Edits to a nanobody directed at serine acetyltransferase

The starting design was a nanobody (VHH) modelled against a patch of strands and loops on serine acetyltransferase from Pseudomonadota.

Starting nanobody: EVQLVESGGGLVQAGGSLRLSCVASGIDVEDSLLAWYRQPPGNERDWVATIWQDWTLYADSVKGRFTVSRDNAKNTLYLQMNSLEPEDTATYYCWDLIDKIWGQGTLVTVSS

Target: MAFMFLRETIQTYRERDPAARSSLEVLLCYPGVHAVLWHKLSHALWQSGFILLGRFSSHIARWLTGIEIHPAARLGRRLVIDHGMGVVIGETAEIGDDCYLYHQVTLGVARTMGGKRHPTIGNNVIIGAGAKVLGPITVGDNARIGSNAVVVDPVPADTTVVGIPARPVDRKVPSRKPRFDPYGMPCDDSLDPLLRDLEGLRAELTEVEARIGRLAAAQTERETARRETSESDQQMSPSK

The predicted pose of the binder on its target:
């Protein structure tokens, strides 16, 4: 059991991280591996009623890895935590199989409350660097969460969300925004590390394009000069 | 009933400073996910800053100049705006991301 879990974990990192060169490198140098393996111990202590020992065990793991996983959290198989610094996984969080979390991801609460108050993450979910998934919400299978997104609403299966607050990328985009954003990227085919890097770059490019658009709009507004009023549209809110 | 009321806007010269306030009722700002947005004249709303517990994040256009904070005793969210530029002219809104409530906004005008 323990050897099979260890082997499966190491193999997953080798397959999904193009920087991984050997199983020994993964075992010795990957804090995500250390945190996940150590959590098996902390969780077993917690489930056996040794609550204080479970919490102390997870505290040691946090100190060693920079990754905070509450001993009560339920983690699926083949979880990858890439780089890991600043990842926080709260007490009532649940994560399915085959998920990939970048650094500084938080599975936290939206409000202080008792009971289930952390997210439930489905299978094969990718969560971009710095994303905050908050509250007792469900993130459906194969979902993709963009870097620095703030997710406070449920995410349907096979859906990519970005931004603050996080929203699906493909449904509300006006046709007059001809961007090369990879909004409709195939969720099932986009599990490799290269696509994860592209999602990070896409988020960064989207932010740059938005900034350029604001500057261009401001310049156009000044050049149009006169009290150019919106036509029949009352353009006070041309976008939502 | 959740309600957000912004104040502190006004006319200021370039290089000046203002502090905006957002007084909340019906929620505790300490236990909330809150943000500042702004809507420049004739444009759509742009995100400015977000605060959640000890975490803050700023739009690149305002980093180093704007600071978001809160006073839990007064149940108030603040936006300290320094080194203001004419492009910062906008109506500033307080937004509760969880309850999906906007305030009515406060106008900031930065003259050159």
């Amino acid at each position: 059991m323990a050897f099979m879990f260890l082997r499966e974990t190491i193999q997953t990192y080798r397959e999904r991280d193009p920087a991984a060169r050997s199983s020994l490198e993964v075992l010795l140098c990957y804090p995500g591996v250390h945190a996940v393996l150590w959590h098996k111990l902390s969780h077993a202590l917690w489930q056996s009623g040794f609550i204080l020992l479970g919490r102390f065990s997870s505290h040691i793991a946090r100190w060693l890895t920079g990754i905070e996983i509450h001993p009560a959290a339920r983690l699926g198989r083949r979880l990858v935590i890439d780089h890991g610094m600043g990842v926080v996984i709260g007490e009532t969080a649940e994560i399915g199989d085959d998920c990939y979390l970048y650094h500084q991801v938080t599975l936290g609460v939206a409000r202080t409350m008792g009971g289930k108050r952390h997210p439930t993450i489905g299978n094969n979910v990718i969560i971009g660097a710095g994303a905050k998934v908050l509250g007792p919400i469900t993130v459906g299978d194969n979902a993709r969460i963009g870097s620095n997104a703030v997710v406070v609403d449920p995410v349907p299966a096979d859906t990519t969300v970005v931004g603050i607050p996080a929203r699906p990328v493909d449904r509300k985009v006006p046709s007059r925004k001809p961007r090369f954003d990879p909004y409709g990227m195939p969720c099932d085919d986009s599990l490799d590390p290269l696509l994860r890097d592209l999602e990070g770059l896409r988020a960064e490019l989207t932010e740059v394009e938005a900034r350029i658009g604001r500057l261009a709009a401001a310049q156009t507004e000044r050049e149009t000069a006169r009290r150019e009023t919106s036509e029949s549209d009352q353009q006070m809110s041309p976008s939502k | 009933e959740v309600q957000l009321v912004e104040s502190g806007g006004g006319l200021v010269q370039a290089g000046g400073s203002l502090r905006l306030s957002c007084v909340a009722s019906g929620i505790d700002v300490e236990d909330s996910l809150l943000a500042w947005y702004r809507q420049p004249p004739g444009n759509e709303r742009d995100w400015v800053a977000t605060i959640w517990q000890d975490w803050t994040l700023y739009a690149d256009s305002v980093k180093g100049r704007f600071t978001v904070s809160r006073d839990n005793a007064k149940n108030t969210l603040y936006l300290q705006m320094n080194s203001l530029e004419p492009e910062d002219t906008a109506t500033y809104y307080c937004w509760d991301l969880i309850d999906k409530i906007w305030g009515q906004g406060t106008l900031v005008t930065v003259s050159s």

Nothing was measured in a laboratory: every structure and every effect was a computed prediction. Residues are numbered sequentially along each chain, without an antibody numbering scheme.

In CDR1 of the binder, D31 lay against target R111 and hydrogen-bonded to T112, while L33 rested on V150. In CDR2, W52 covered target T106 and L134 and hydrogen-bonded to the V109 backbone, W55 lay on K132 and V150, and L57 met N148. Framework residues Y37 and W47 held target I164. In CDR3, L97 sat on target P165 and I98 on A110 and R111, while D99 and K100 formed salt bridges with R111 and D153, respectively.

1. With W52N/D99A, the predicted association with the target deteriorated sharply. The variant could not be placed reliably, so its contacts were unknown. The edits removed both the aromatic ring over target T106 and L134 and the charge that paired with R111. Either loss could have been responsible, and the starting design remained the incumbent.

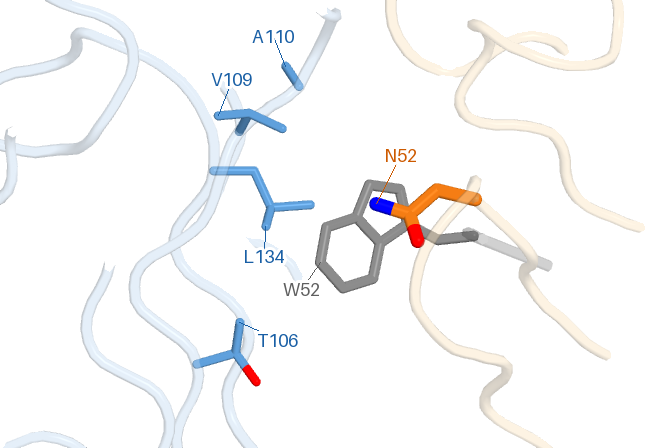
W52N beside target T106, V109, A110 and L134, with the old side chain in gray, the new one in orange and target residues in blue. In every panel, a dashed line is a polar contact in that particular model; some don't hold up in repeat predictions, and the text doesn't count them.

2. What W55S did to modelled binding was weaken it greatly. The tryptophan had lain against target K132 and V150, and with serine no dependable pose emerged. A broad ring can cover both a valine and the hydrocarbon stem of a lysine, which a small polar side chain presumably could not. The edit was dropped.

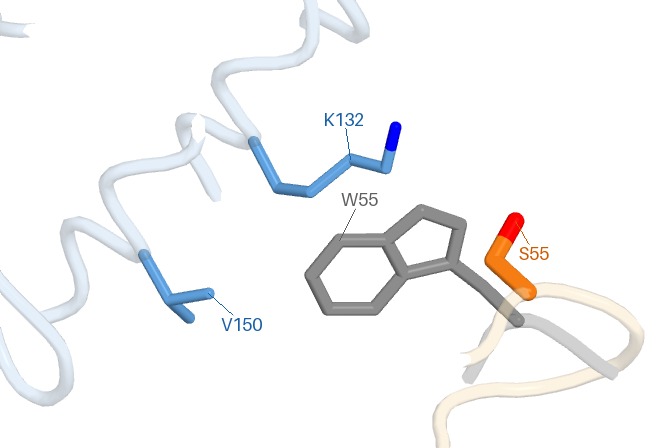
W55S with target K132 and V150.

3. The L33V/L57M variant was expected to bind more tightly than the incumbent. Binder V33 only grazed target L134, V150 and V152, where leucine had rested on V150. The longer, flexible M57 kept the contact with target N148 and also reached I164. The pose shifted, and binder D31 gained a backbone hydrogen bond to target R111. Neither edit could be credited alone, and both were carried forward.

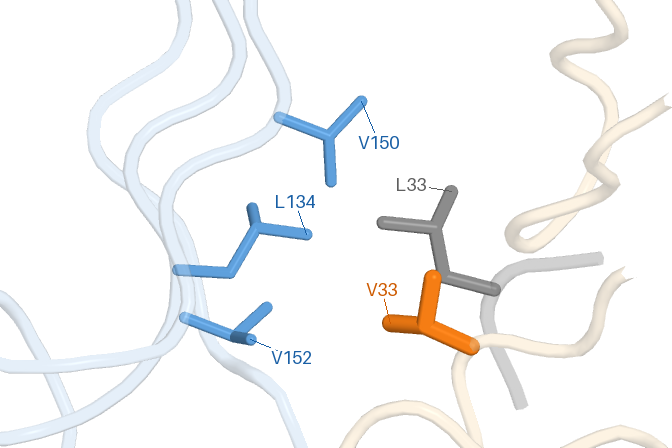
L33V with target L134, V150 and V152.

4. With D31T, the computed association seemed to deteriorate. Aspartate had hydrogen-bonded to target R111 through backbone, and to both the backbone and side chain of T112. Threonine merely brushed A110, R111 and T112, and in the shifted pose binder M57 lost target I164. The carboxylate probably suited this loop's hydrogen-bond donors and nearby positive charge, and D31 stayed.

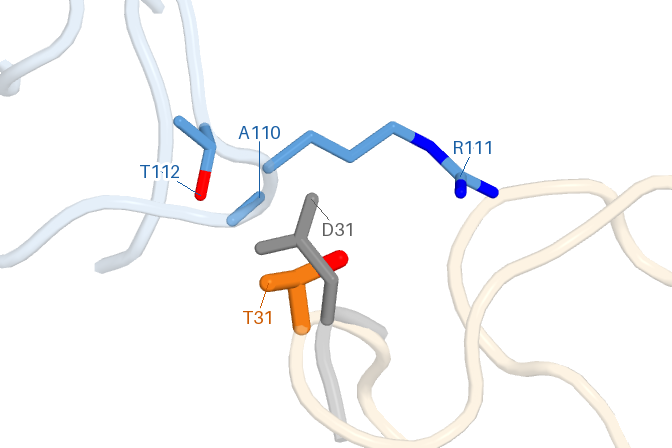
D31T with target A110, R111 and T112.

5. The predicted effect of W95Y was to strengthen binding. Tryptophan at this CDR3 position had made no consistent contact, whereas tyrosine settled against target P165 as the pose moved. Aromatic rings pair well with proline, and the smaller ring may have fitted the space more easily. Y95 joined the incumbent.

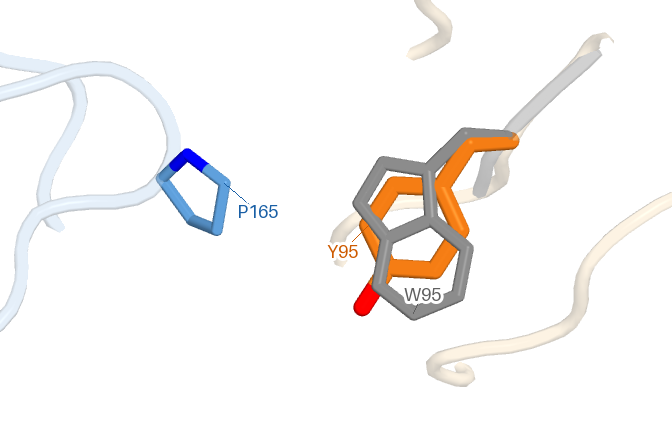
W95Y with target P165, the old binder superimposed on the new pose.

6. The L97G variant was expected to bind far more weakly than the incumbent. Leucine had by then been touching target V150 as well as P165, while glycine only skimmed V152. The pose shifted, and a new contact between binder W52 and target V109 did not compensate. The loss of leucine's particular fit to this nonpolar patch was a likely cause, and L97 was kept.

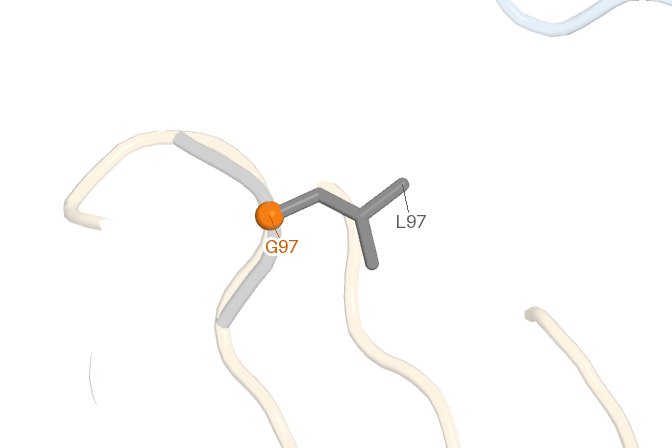
L97G, the old binder superimposed on the new pose, with no target residue near enough to be drawn.

7. With I98L, the modelled association seemed to improve. Leucine lay against the same target residues as isoleucine had: A110, R111 and V152. Elsewhere, binder S32 lost a hydrogen bond and D96 a salt bridge, both to target R111, and binder W52 lost its contact with target K132. These changes did not explain the gain. L98 was carried forward.

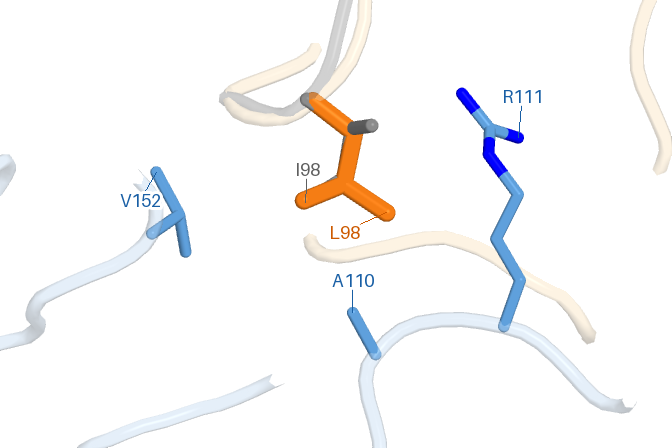
I98L with target A110, R111 and V152, the old binder superimposed on the new pose.

8. What L97A did to predicted binding was weaken it severely. Alanine gave up the contact with target P165 and scarcely reached V152. Because alanine restrains the backbone more than glycine does, the result suggested that the leucine side chain itself mattered, beyond any effect on loop flexibility. The incumbent stood.

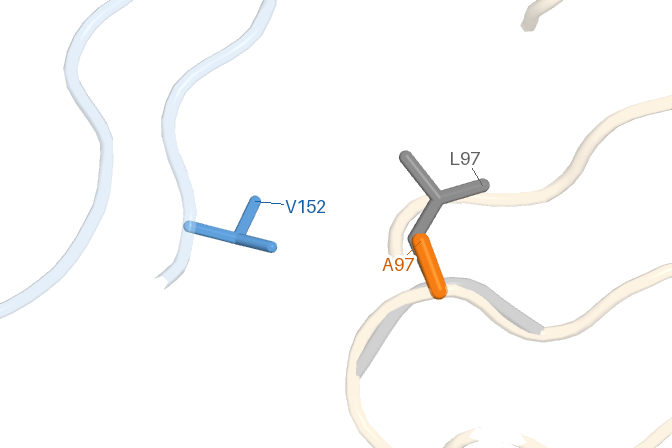
L97A with target V152, the old binder superimposed on the new pose.

9. The L97V variant was predicted to bind much more weakly than the incumbent. Valine still met target P165 and added V152, so lost contacts could not account for the decline. Its shorter side chain, branched next to the backbone, may have sat less well on the patch or in the loop. The edit was discarded.

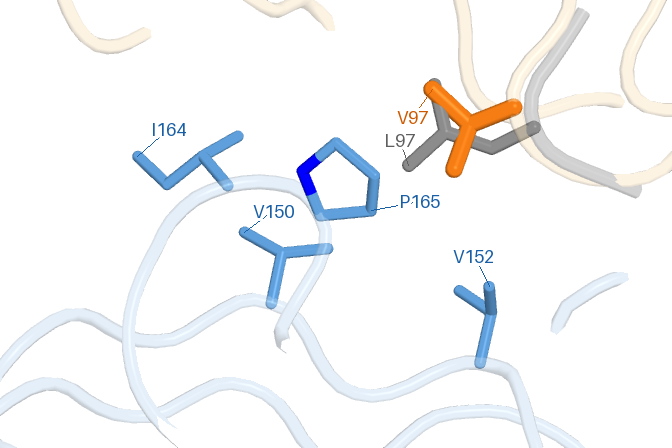
L97V with target V150, V152, I164 and P165.

10. With S32N, the computed association seemed to hold. Serine and asparagine alike only brushed target A110 and R111, consistent with a position at the edge of the interface. As the pose shifted, binder W52 regained target K132 and binder D31 lost its backbone hydrogen bond to target R111, changes that may have offset each other. The incumbent kept S32.

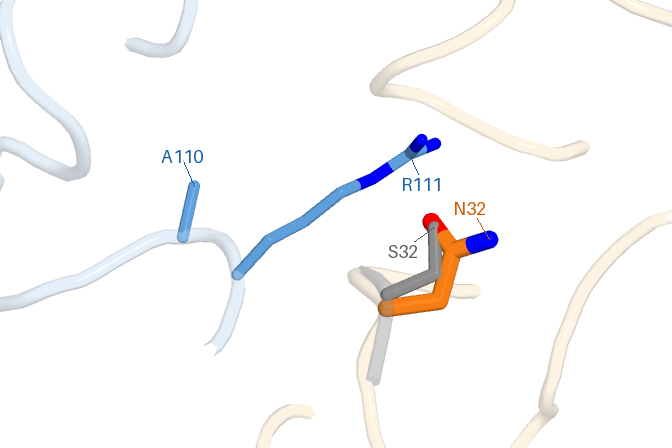
S32N with target A110 and R111, the old binder superimposed on the new pose.

11. The modelled effect of L97I/L98F was to weaken binding greatly. Binder I97 rested on target V152 instead of P165, while F98 kept A110 and R111 but lost V152. Binder W52 and M57 picked up target K132 and I164, respectively, and D31 lost its backbone hydrogen bond to R111. The result agreed with a need for leucine's shape at position 97, although the bulkier phenylalanine could also have contributed. Neither edit was kept.

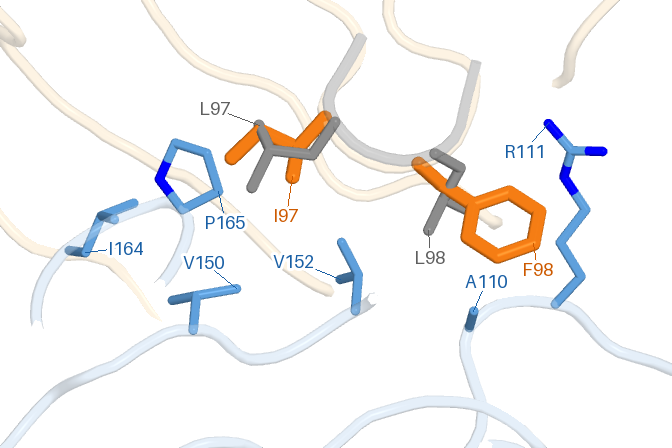
L97I/L98F with target A110, R111, V150, V152, I164 and P165.

12. The D31L variant was expected to bind more weakly than the incumbent. Leucine made only glancing contact with target A110, R111 and T112, and all of aspartate's hydrogen bonds to that loop disappeared. The two side chains branch similarly, so this result, like the threonine one, pointed to the carboxylate as the useful feature. D31 was retained.

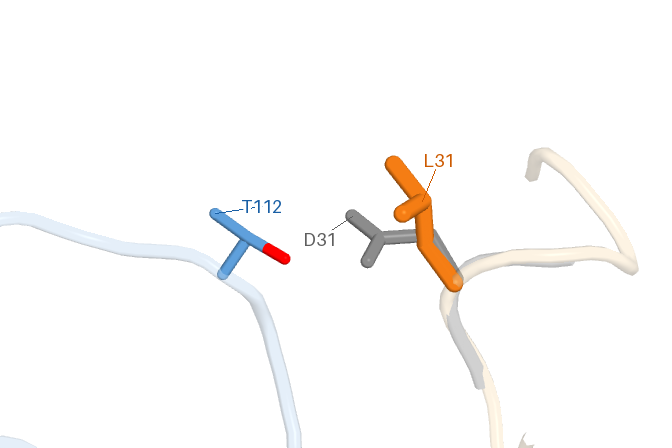
D31L with target T112, the old binder superimposed on the new pose.

13. With T50E/Y95S, the predicted association deteriorated steeply. Binder T50 had lightly touched target I164 and Y95 had lain on P165, but the variant had no trustworthy placement. A new charge near a nonpolar residue and the loss of the tyrosine ring were both plausible causes that the trial could not separate. Both edits were dropped.

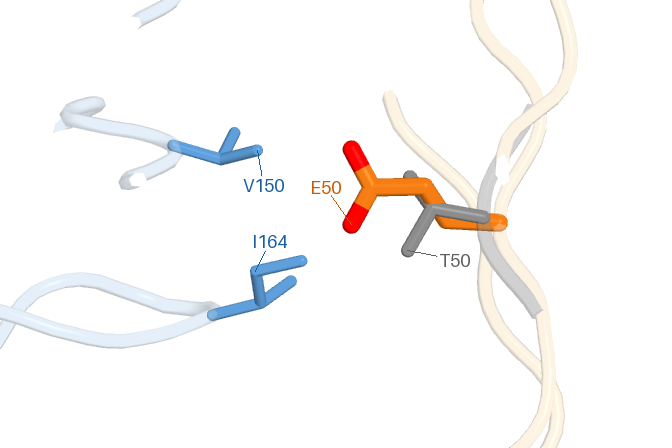
T50E with target V150 and I164, the variant superimposed on the earlier design's pose.

14. What S32W did to computed binding was weaken it drastically. Tryptophan pressed against target R111, which serine had hardly reached, and binder W52 regained target K132. However, binder D31 lost its packing and backbone hydrogen bond with R111, along with its hydrogen bond to the T112 backbone. The large ring appeared to crowd its neighbour away from the target loop, and S32 stayed.

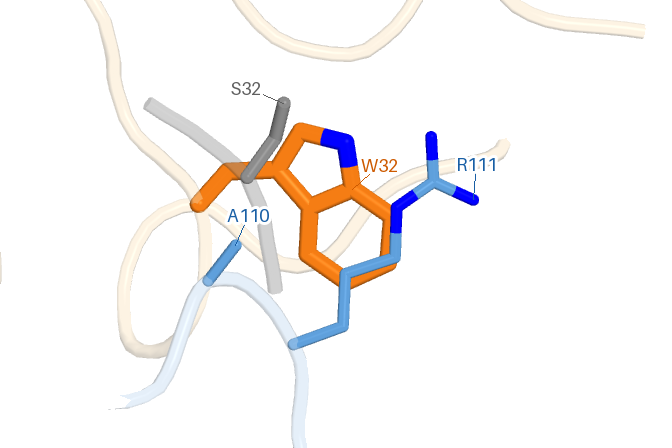
S32W with target A110 and R111.

The best design overall came from trial 7 and carried L33V/L57M/W95Y/I98L. It was predicted to bind far better than the starting design, with a confidently modelled interface.

Final nanobody: EVQLVESGGGLVQAGGSLRLSCVASGIDVEDSVLAWYRQPPGNERDWVATIWQDWTMYADSVKGRFTVSRDNAKNTLYLQMNSLEPEDTATYYCYDLLDKIWGQGTLVTVSS

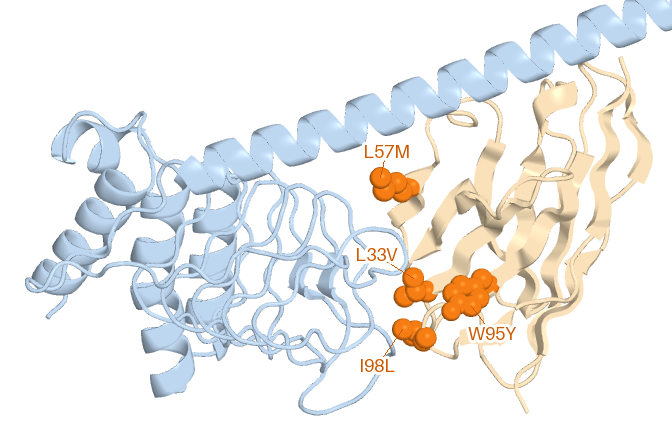
The whole final complex, with the target in pale blue, the binder in pale orange and the side chains that differ from the start as orange spheres.

Against this target, the predictions favored a nonpolar and aromatic surface supported by a few polar contacts. Binder W52 and W55 covered target T106, L134, K132 and V150, while Y37 and W47 held I164. Beside target P165, the preferred binder residues were tyrosine over tryptophan at 95 and specifically leucine at 97. Leucine also beat isoleucine at 98, and V33 and M57 were favored as a pair. The polar contacts came from binder D31 at target R111 and T112, and from the salt bridges of binder D99 and K100, neither of which was tested alone. The predictions argued against shrinking W55, placing a smaller or beta-branched residue at 97, removing the carboxylate at 31, or putting a bulky ring next to it at 32.